The binder covers a largely hydrophobic stretch of β-strands, with the loops that border them, on a putative regulatory, ligand-binding protein from Geoglobus. All structures and outcomes described here are computed predictions, and none has been tested experimentally.

Target sequence: MVRFIGMEGIGTKYELETASGDKIAVIFLLNKRVQLYIQEKSCGKPCSVELTDSEAKRLATVLSGAPVEKEKESIEVDFMGIPDLTVAMHTYTVGKNLAGKTIEELAIRKRTGVNIVAVSRKGHTIISPPPHFIFEEGDMIVVIGDKDQIKKFEEEILGI

Starting binder: GPSELSPAFRYYLERLKEISEEGSAEALDELEEAVRESSDEMTPQEVRALLFLIRMLKAELRN

The predicted pose of the binder on its target:
């Protein structure tokens, strides 16, 4: 549960209590800095850090489970958002260049080696969509592939 | 080659597809546990992808 608390002259505070009873607070300061506090239920004082706006946005992306660029010195064991190593999950939003085309028509696996593992449309996810599945603008596609496969997919299929 | 998907990943993805068509939160919880218990049969990225998809499907069931 997240609680919202306004603080005059300082910023805005959101509080979260975890299932285990720990507390996390996020303070958005007026100078666009972000303070993150973590308090374990058995500790007297919370630990805190201060993030820049860009660091806070990057953390939010990781916490949401979206793919991120590889971080140096990271250890990846049973974590959501594990940095890309050799084969990684990526998500994309379908634009006009894919809309109206099928997976089979684009020959994505054959051309790039990338595997489409899911497509999500208006809150409904199709796992391993069939070859005749027709993309629509706004679809979120979930793919898996190595760095070379992903680069080829982005360039040849997505045009980015 | 090294970019081929693990047989275990293909197995769990097919199981996830079947479960998604049924819409069972209990089956998703069971699959999540099975995926974590079989994590040494797959790459870390394959495990991450399955767990991400399971979480997405669980969120959809709440709506």
């Amino acid at each position: 549960m997240v609680r919202f608390i306004g603080m005059e002259g300082i910023g805005t505070k959101y509080e979260l209590e975890t299932a285990s009873g720990d507390k996390i607070a996020v303070i958005f300061l007026l100078n666009k800095r972000v303070q993150l506090y973590i308090q374990e239920k058995s500790c007297g004082k919370p630990c805190s850090v201060e993030l820049t706006d860009s660091e806070a946005k990057r953390l939010a992306t990781v916490l949401s489970g979206a793919p991120v660029e590889k971080e140096k010195e990271s250890i990846e064991v049973d974590f959501m958002g594990i940095p890309d190593l050799t084969v990684a999950m990526h998500t994309y939003t379908v634009g006009k260049n894919l809309a109206g085309k099928t997976i089979e028509e684009l020959a994505i696996r054959k051309r790039t080696g990338v595997n489409i593992v899911a497509v999500s449309r208006k809150g409904h996810t199709i796992i391993s969509p069939p070859p005749h599945f027709i993309f629509e603008e706004g679809d979120m596609i979930v793919v898996i592939g190595d760095k070379d496969q992903i680069k080829k997919f982005e360039e040849e299929i997505l045009g980015i | 080659g090294p970019s081929e998907l693990s047989p275990a990943f293909r197995y769990y993805l097919e199981r996830l597809k079947e479960i998604s068509e049924e819409g069972s939160a209990e089956a998703l919880d069971e699959l999540e546990e099975a995926v974590r218990e079989s994590s040494d049969e797959m790459t870390p990225q394959e495990v991450r992808a399955l767990l991400f998809l399971i979480r997405m499907l669980k969120a959809e069931l709440r709506n």

The starting design, a 63-residue minibinder with three helices, lays helix 1 over target V117 and I127 and runs helix 3 from target V87 to T125. Each round makes one or more replacements in the incumbent, the best design so far, and is judged against it.

Round 1 combines E4L, F9V and F52S and scores far below the incumbent. Originally, binder E4 in the N-terminal loop forms a salt bridge with target R109, F9 in helix 1 rests on target V117, and F52 in helix 3 covers target M89, T91 and V142. The variant cannot be placed reliably, plausibly because it gives up a charge pair and two aromatic rings at once.

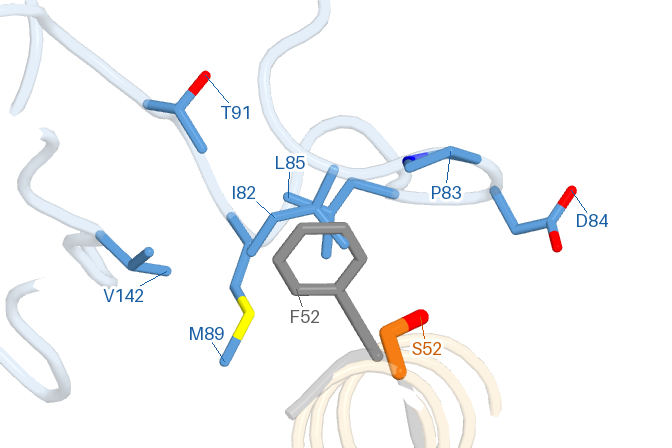
F52S near target M89, T91 and V142, with the old side chain gray, the new one orange and target residues blue. Only one of the repeated predictions is pictured each time, with dashes for its possible hydrogen bonds; some don't hold up in repeat predictions, and the text doesn't count them.

In round 2, Q45Y, E46Y and E60R, all in helix 3, are together predicted to be strongly deleterious. Binder Q45 lies against target V87 and A88, E46 grazes target I144, and E60 fits against target G123 to T125, hydrogen bonding to the threonine's backbone and side chain. No dependable pose remains. Arginine could not accept those hydrogen bonds, though the tyrosines may also contribute.

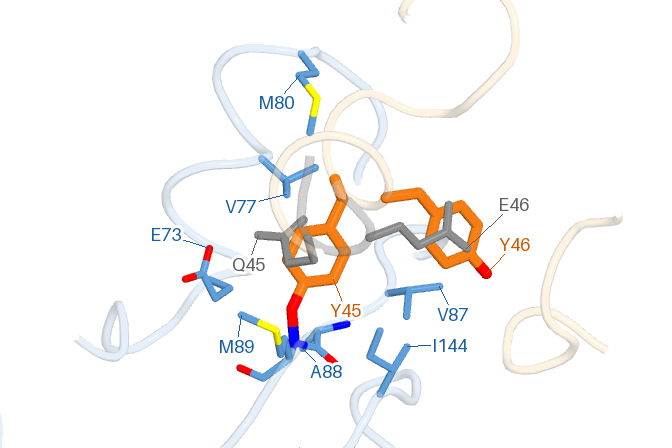
Q45Y and E46Y with target V87, A88, M89 and I144.

Round 3, with F9Y, L16M and E60F, scores far below the starting design. The original side chains meet target V117, I127 and the G123 to T125 segment, respectively, and the variant's placement is uncertain. Phenylalanine cannot reproduce the glutamate's hydrogen bonds, which is one possible cause.

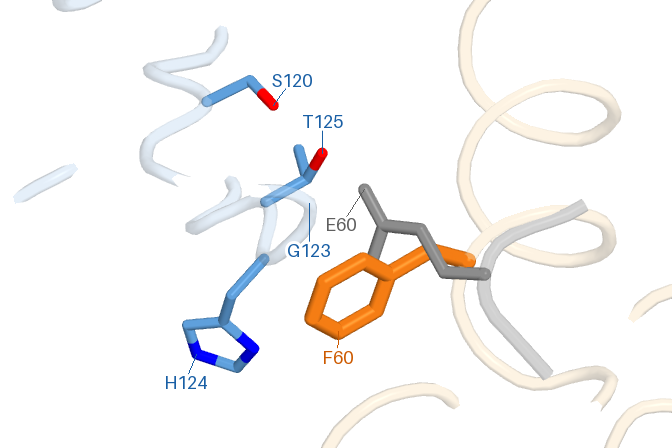
E60F beside target S120, G123, H124 and T125, with the variant laid onto the earlier pose.

The round 4 set of L5V, F9L and F52M is predicted to be highly deleterious. In a shifted pose, binder V5 keeps the leucine's contact with target N115 but loses I144, and L9 leaves target V117. Binder M52 retains target M89 while trading T91 and V142 for M80. All three remain hydrophobic, suggesting that size and shape also matter on these strands.

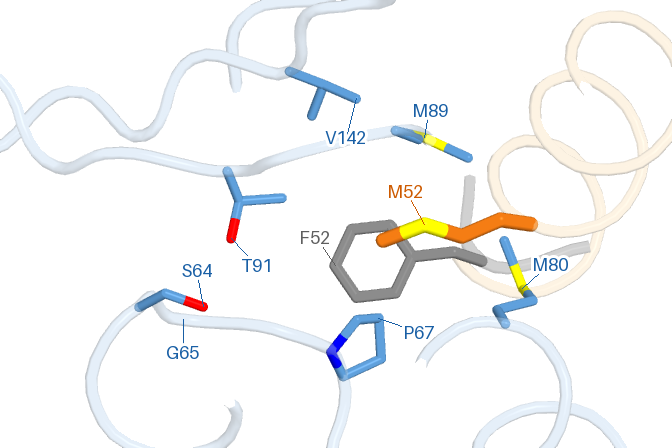
F52M among target M80, M89, T91 and V142.

Round 5 introduces E4A, L5R and K17H, and the variant scores far below the incumbent. Alanine cannot keep the salt bridge to target R109, and arginine brings a charge to where leucine meets target N115 and I144. In helix 1, histidine may be too short for the lysine's hydrogen bonds to the target backbone at I127 and S128. Without a trustworthy pose, these remain inferences.

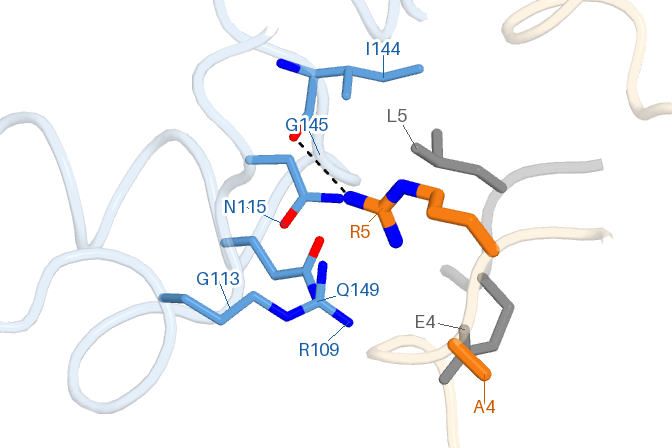
L5R and E4A near target R109, N115 and I144.

K58R alone, in round 6, is predicted to be neutral. Neither side chain at this helix 3 position engages the target consistently. The pose moves, bringing binder R10 near the like charge of target R109 and parting binder L53 from target V142. The replacement is not kept.

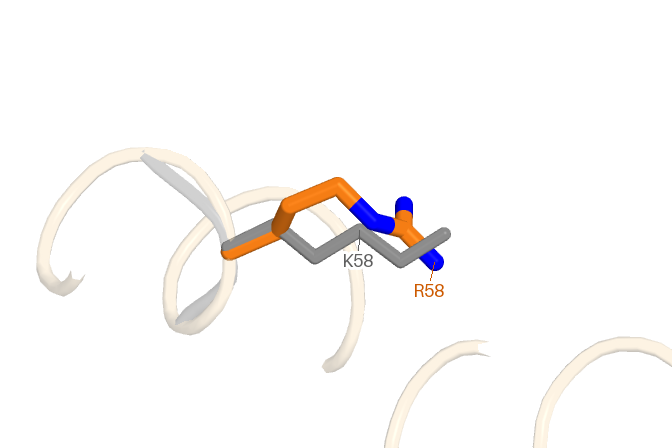
K58R with the old binder laid onto the new pose and no target residue close enough to draw.

Round 7 tests L16W, which scores far below the incumbent. The leucine in helix 1 sits against target I127, whereas the tryptophan variant finds no convincing placement. A likely reading is that the indole is too bulky for the space between the binder's helices and the target strand.

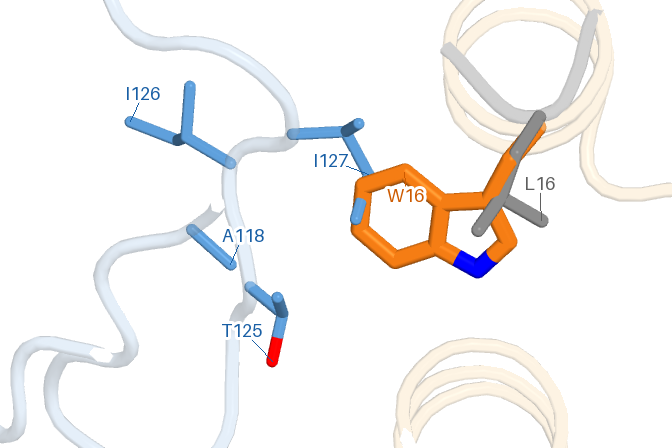
L16W near target A118, T125, I126 and I127, with the variant laid onto the earlier pose.

In round 8, the combination of E46F, F52Y and E60Y is predicted to be strongly deleterious. The original residues span helix 3, brushing target I144, covering M89, T91 and V142, and bonding to T125, respectively. The new contacts cannot be assigned with confidence. A hydroxyl on a mostly nonpolar patch and the loss of the E60 carboxylate are both plausible costs.

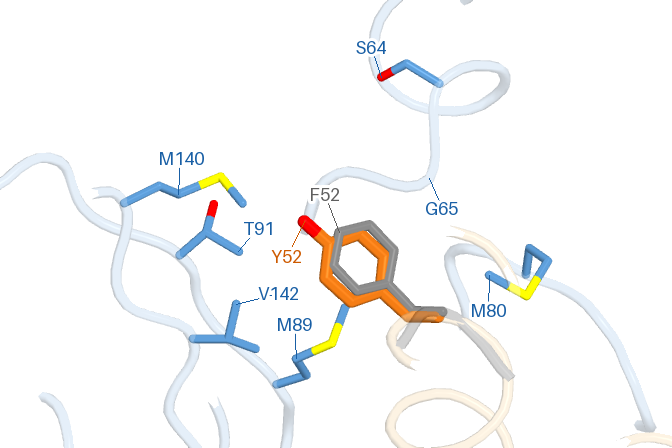
F52Y among target M89, T91, M140 and V142, with the variant laid onto the earlier pose.

Q45S, in round 9, scores about level with the incumbent. As the binder shifts, the glutamine's packing against target V87 and A88 gives way to a serine hydrogen bond with the V87 backbone. The exchange appears roughly even, and the starting design stays.

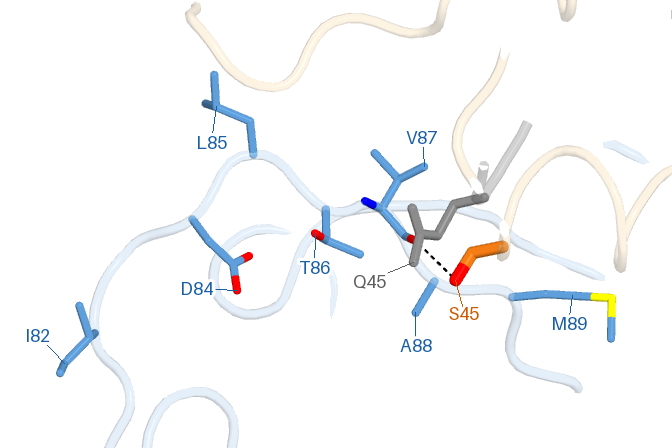
Q45S beside target T86, V87 and A88.

Round 10 makes the replacement S20Q and scores above the incumbent. The serine in helix 1 only skims target I127, while the longer glutamine hydrogen bonds to the backbone of target T125, probably satisfying an exposed polar group on that strand. The pose adjusts: binder F9 and Q45 gain target I144, binder P44 takes over target V87 from Q45, and binder K17 loses its backbone hydrogen bonds. S20Q is carried forward.

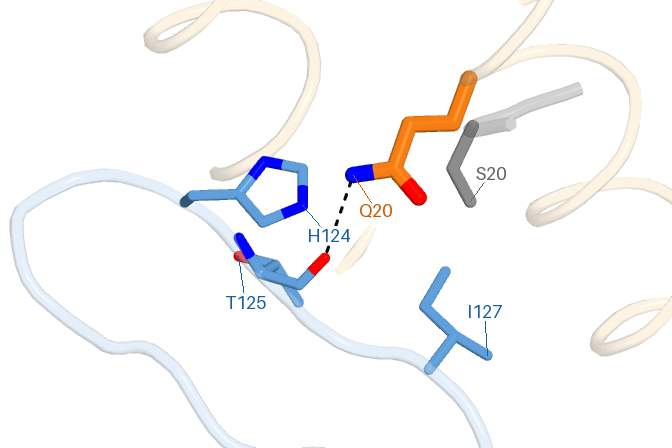
S20Q with target H124, T125 and I127.

Round 11 repeats K58R on the new incumbent, and it is again predicted to be neutral. Position 58 still has no stable partner on the target. A contact gained between binder L57 and target I127 brings no evident advantage, and lysine is retained.

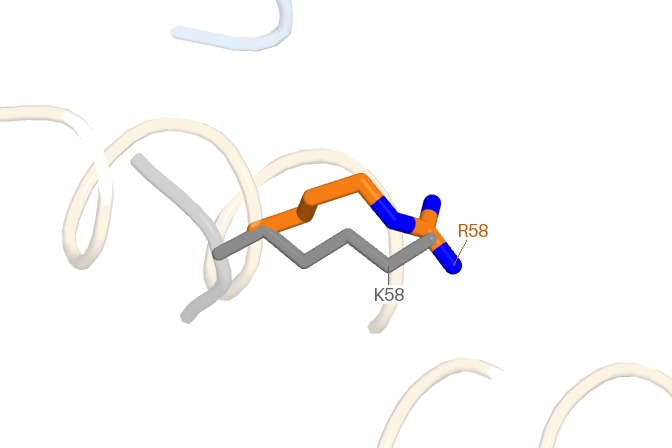
K58R, with no target residue near enough to be shown.

With F9W, R10D and L16I in helix 1, round 12 scores far below the incumbent. Binder W9 keeps target V117 and I144, position 10 still makes no lasting contact, and I16 reaches target I127, which L16 no longer holds steadily. However, the pose changes: binder L5 loses target N115, P44 loses target V87, and Q45 moves from target I144 to T86. The larger ring may lever this end of the binder out of position, although its effect is not isolated.

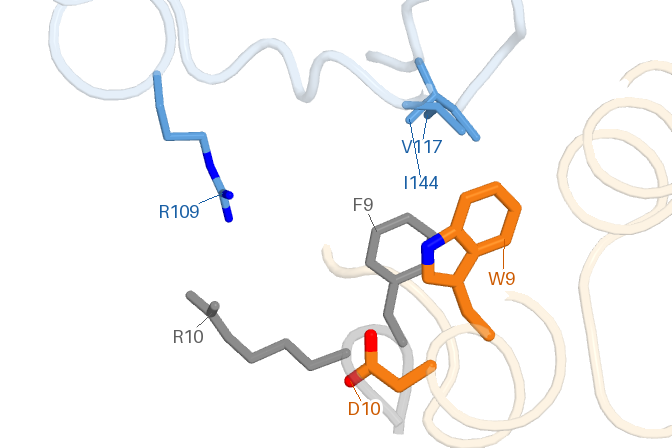
F9W and R10D near target R109, V117 and I144.

In round 13, R55M is predicted to be neutral and is not adopted. The arginine in helix 3 leans on target P83 and methionine does not, so this particular contact seems to contribute little.

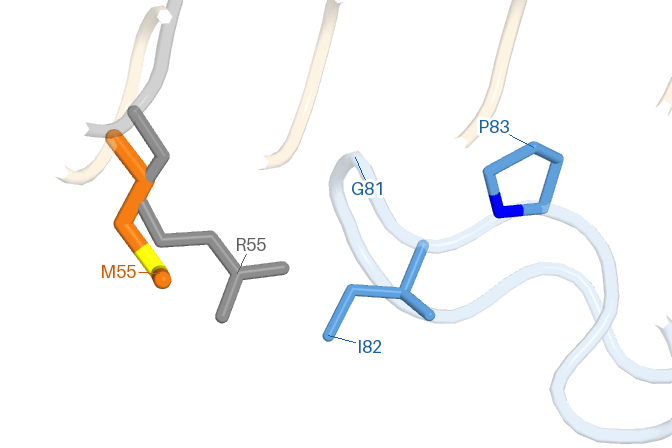
R55M beside target G81, I82 and P83.

Round 14 brings E4D, L53I and M56L, which together score above the incumbent. Binder E4 has by now lost its salt bridge to target R109, and D4 restores it in a shifted pose. In helix 3, I53 keeps target A118 and adds I127, while L56 meets target M140 as methionine did. These conservative changes may refine the fit, but none can be credited alone. All three are kept.

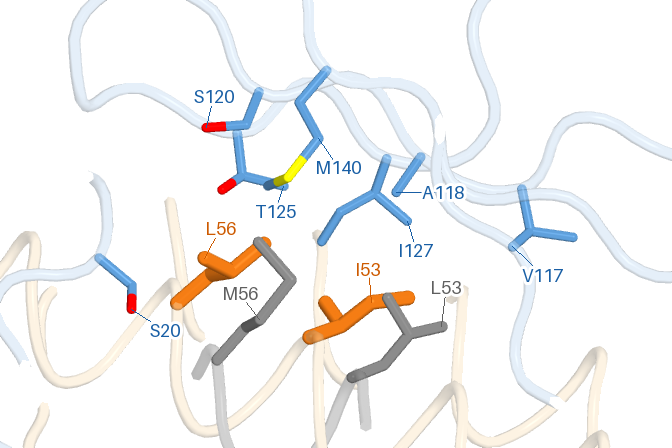
L53I and M56L with target V117, A118, I127 and M140.

The round 15 replacements, Q45R, L51N and N63W, are jointly predicted to be highly deleterious. Binder R45 preserves the glutamine's hydrogen bond to the backbone of target G145, but lies against G145 and D146 instead of I144. Position 51 in helix 3 and position 63 at the C-terminus lack steady target contacts before and after. The contacts do not readily explain so large a drop, though asparagine's low helix propensity could play a part.

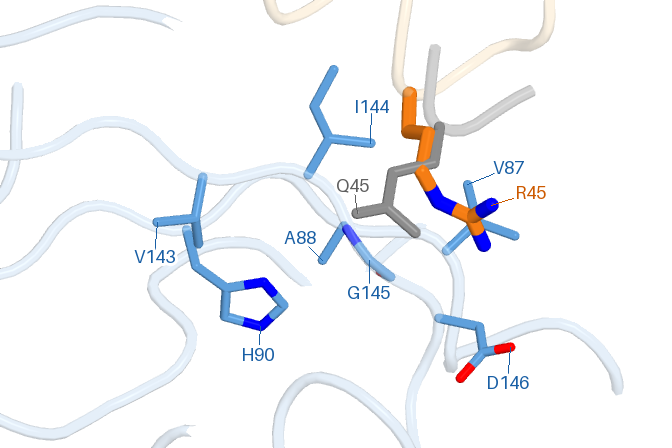
Q45R near target I144, G145 and D146.

Round 16 combines L13M, R36Y and L57V and scores above the incumbent. In helix 2, R36 has no regular target contact, whereas Y36 lies across target G81, I82 and P83, a loop whose nonpolar surface should suit an aromatic ring. Binder M13 in helix 1 adds target V117 to I127, and V57 in helix 3 keeps target T125. As the pose shifts, binder L16 and Q20 gain target I127 and L51 gains target P83, while binder I53 and L56 lose target I127 and M140, respectively. The wider footprint may explain the gain, although the replacements are not tested separately. All three are adopted.

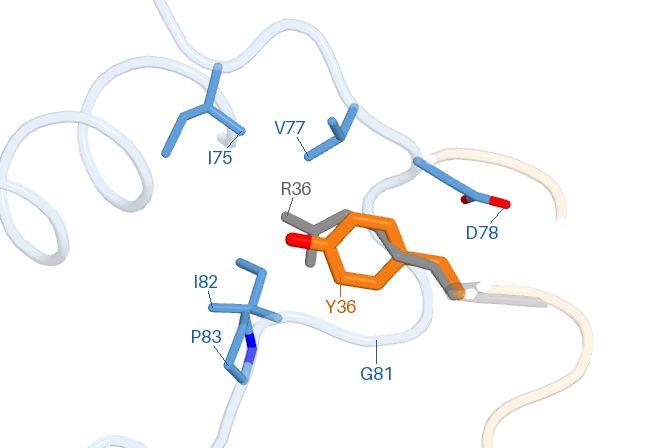
R36Y beside target G81, I82 and P83, with the old binder laid onto the new pose.

The round 16 design is the best overall, carrying E4D, L13M, S20Q, R36Y, L53I, M56L and L57V. It scores far above the starting design, and its interface is predicted with confidence.

Final sequence: GPSDLSPAFRYYMERLKEIQEEGSAEALDELEEAVYESSDEMTPQEVRALLFIIRLVKAELRN

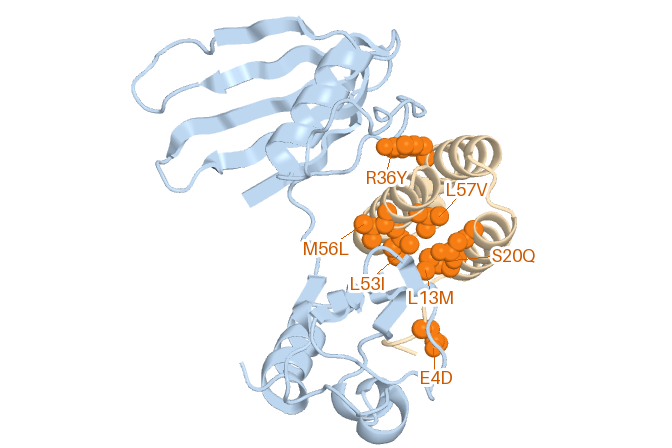
The whole final complex, with the target pale blue, the binder pale orange and side chains that differ from the start as orange spheres.

The predictions favor a closely fitted hydrophobic center: binder L5 and F9 on target I144, F9 and M13 on target V117, M13 and L16 on target I127, I53 on target A118, and F52 on target M89, M140 and V142. Around it they favor polar side chains with specific partners, namely binder Q20 and E60 bonding to target T125, D4 pairing with target R109, and Q45 and R48 bonding to the target backbone. A tyrosine at binder position 36 extends coverage to the target loop around P83. Of the adopted replacements, only S20Q is predicted to help in a test of its own.

The clearest thing to avoid is tryptophan at binder position 16. Every variant that replaces binder L5, F9, F52 or E60 also scores far below its incumbent, though always with other changes present, so keeping these residues is the cautious choice. Binder Q45S, R55M and K58R are predicted to be tolerated but offer no gain.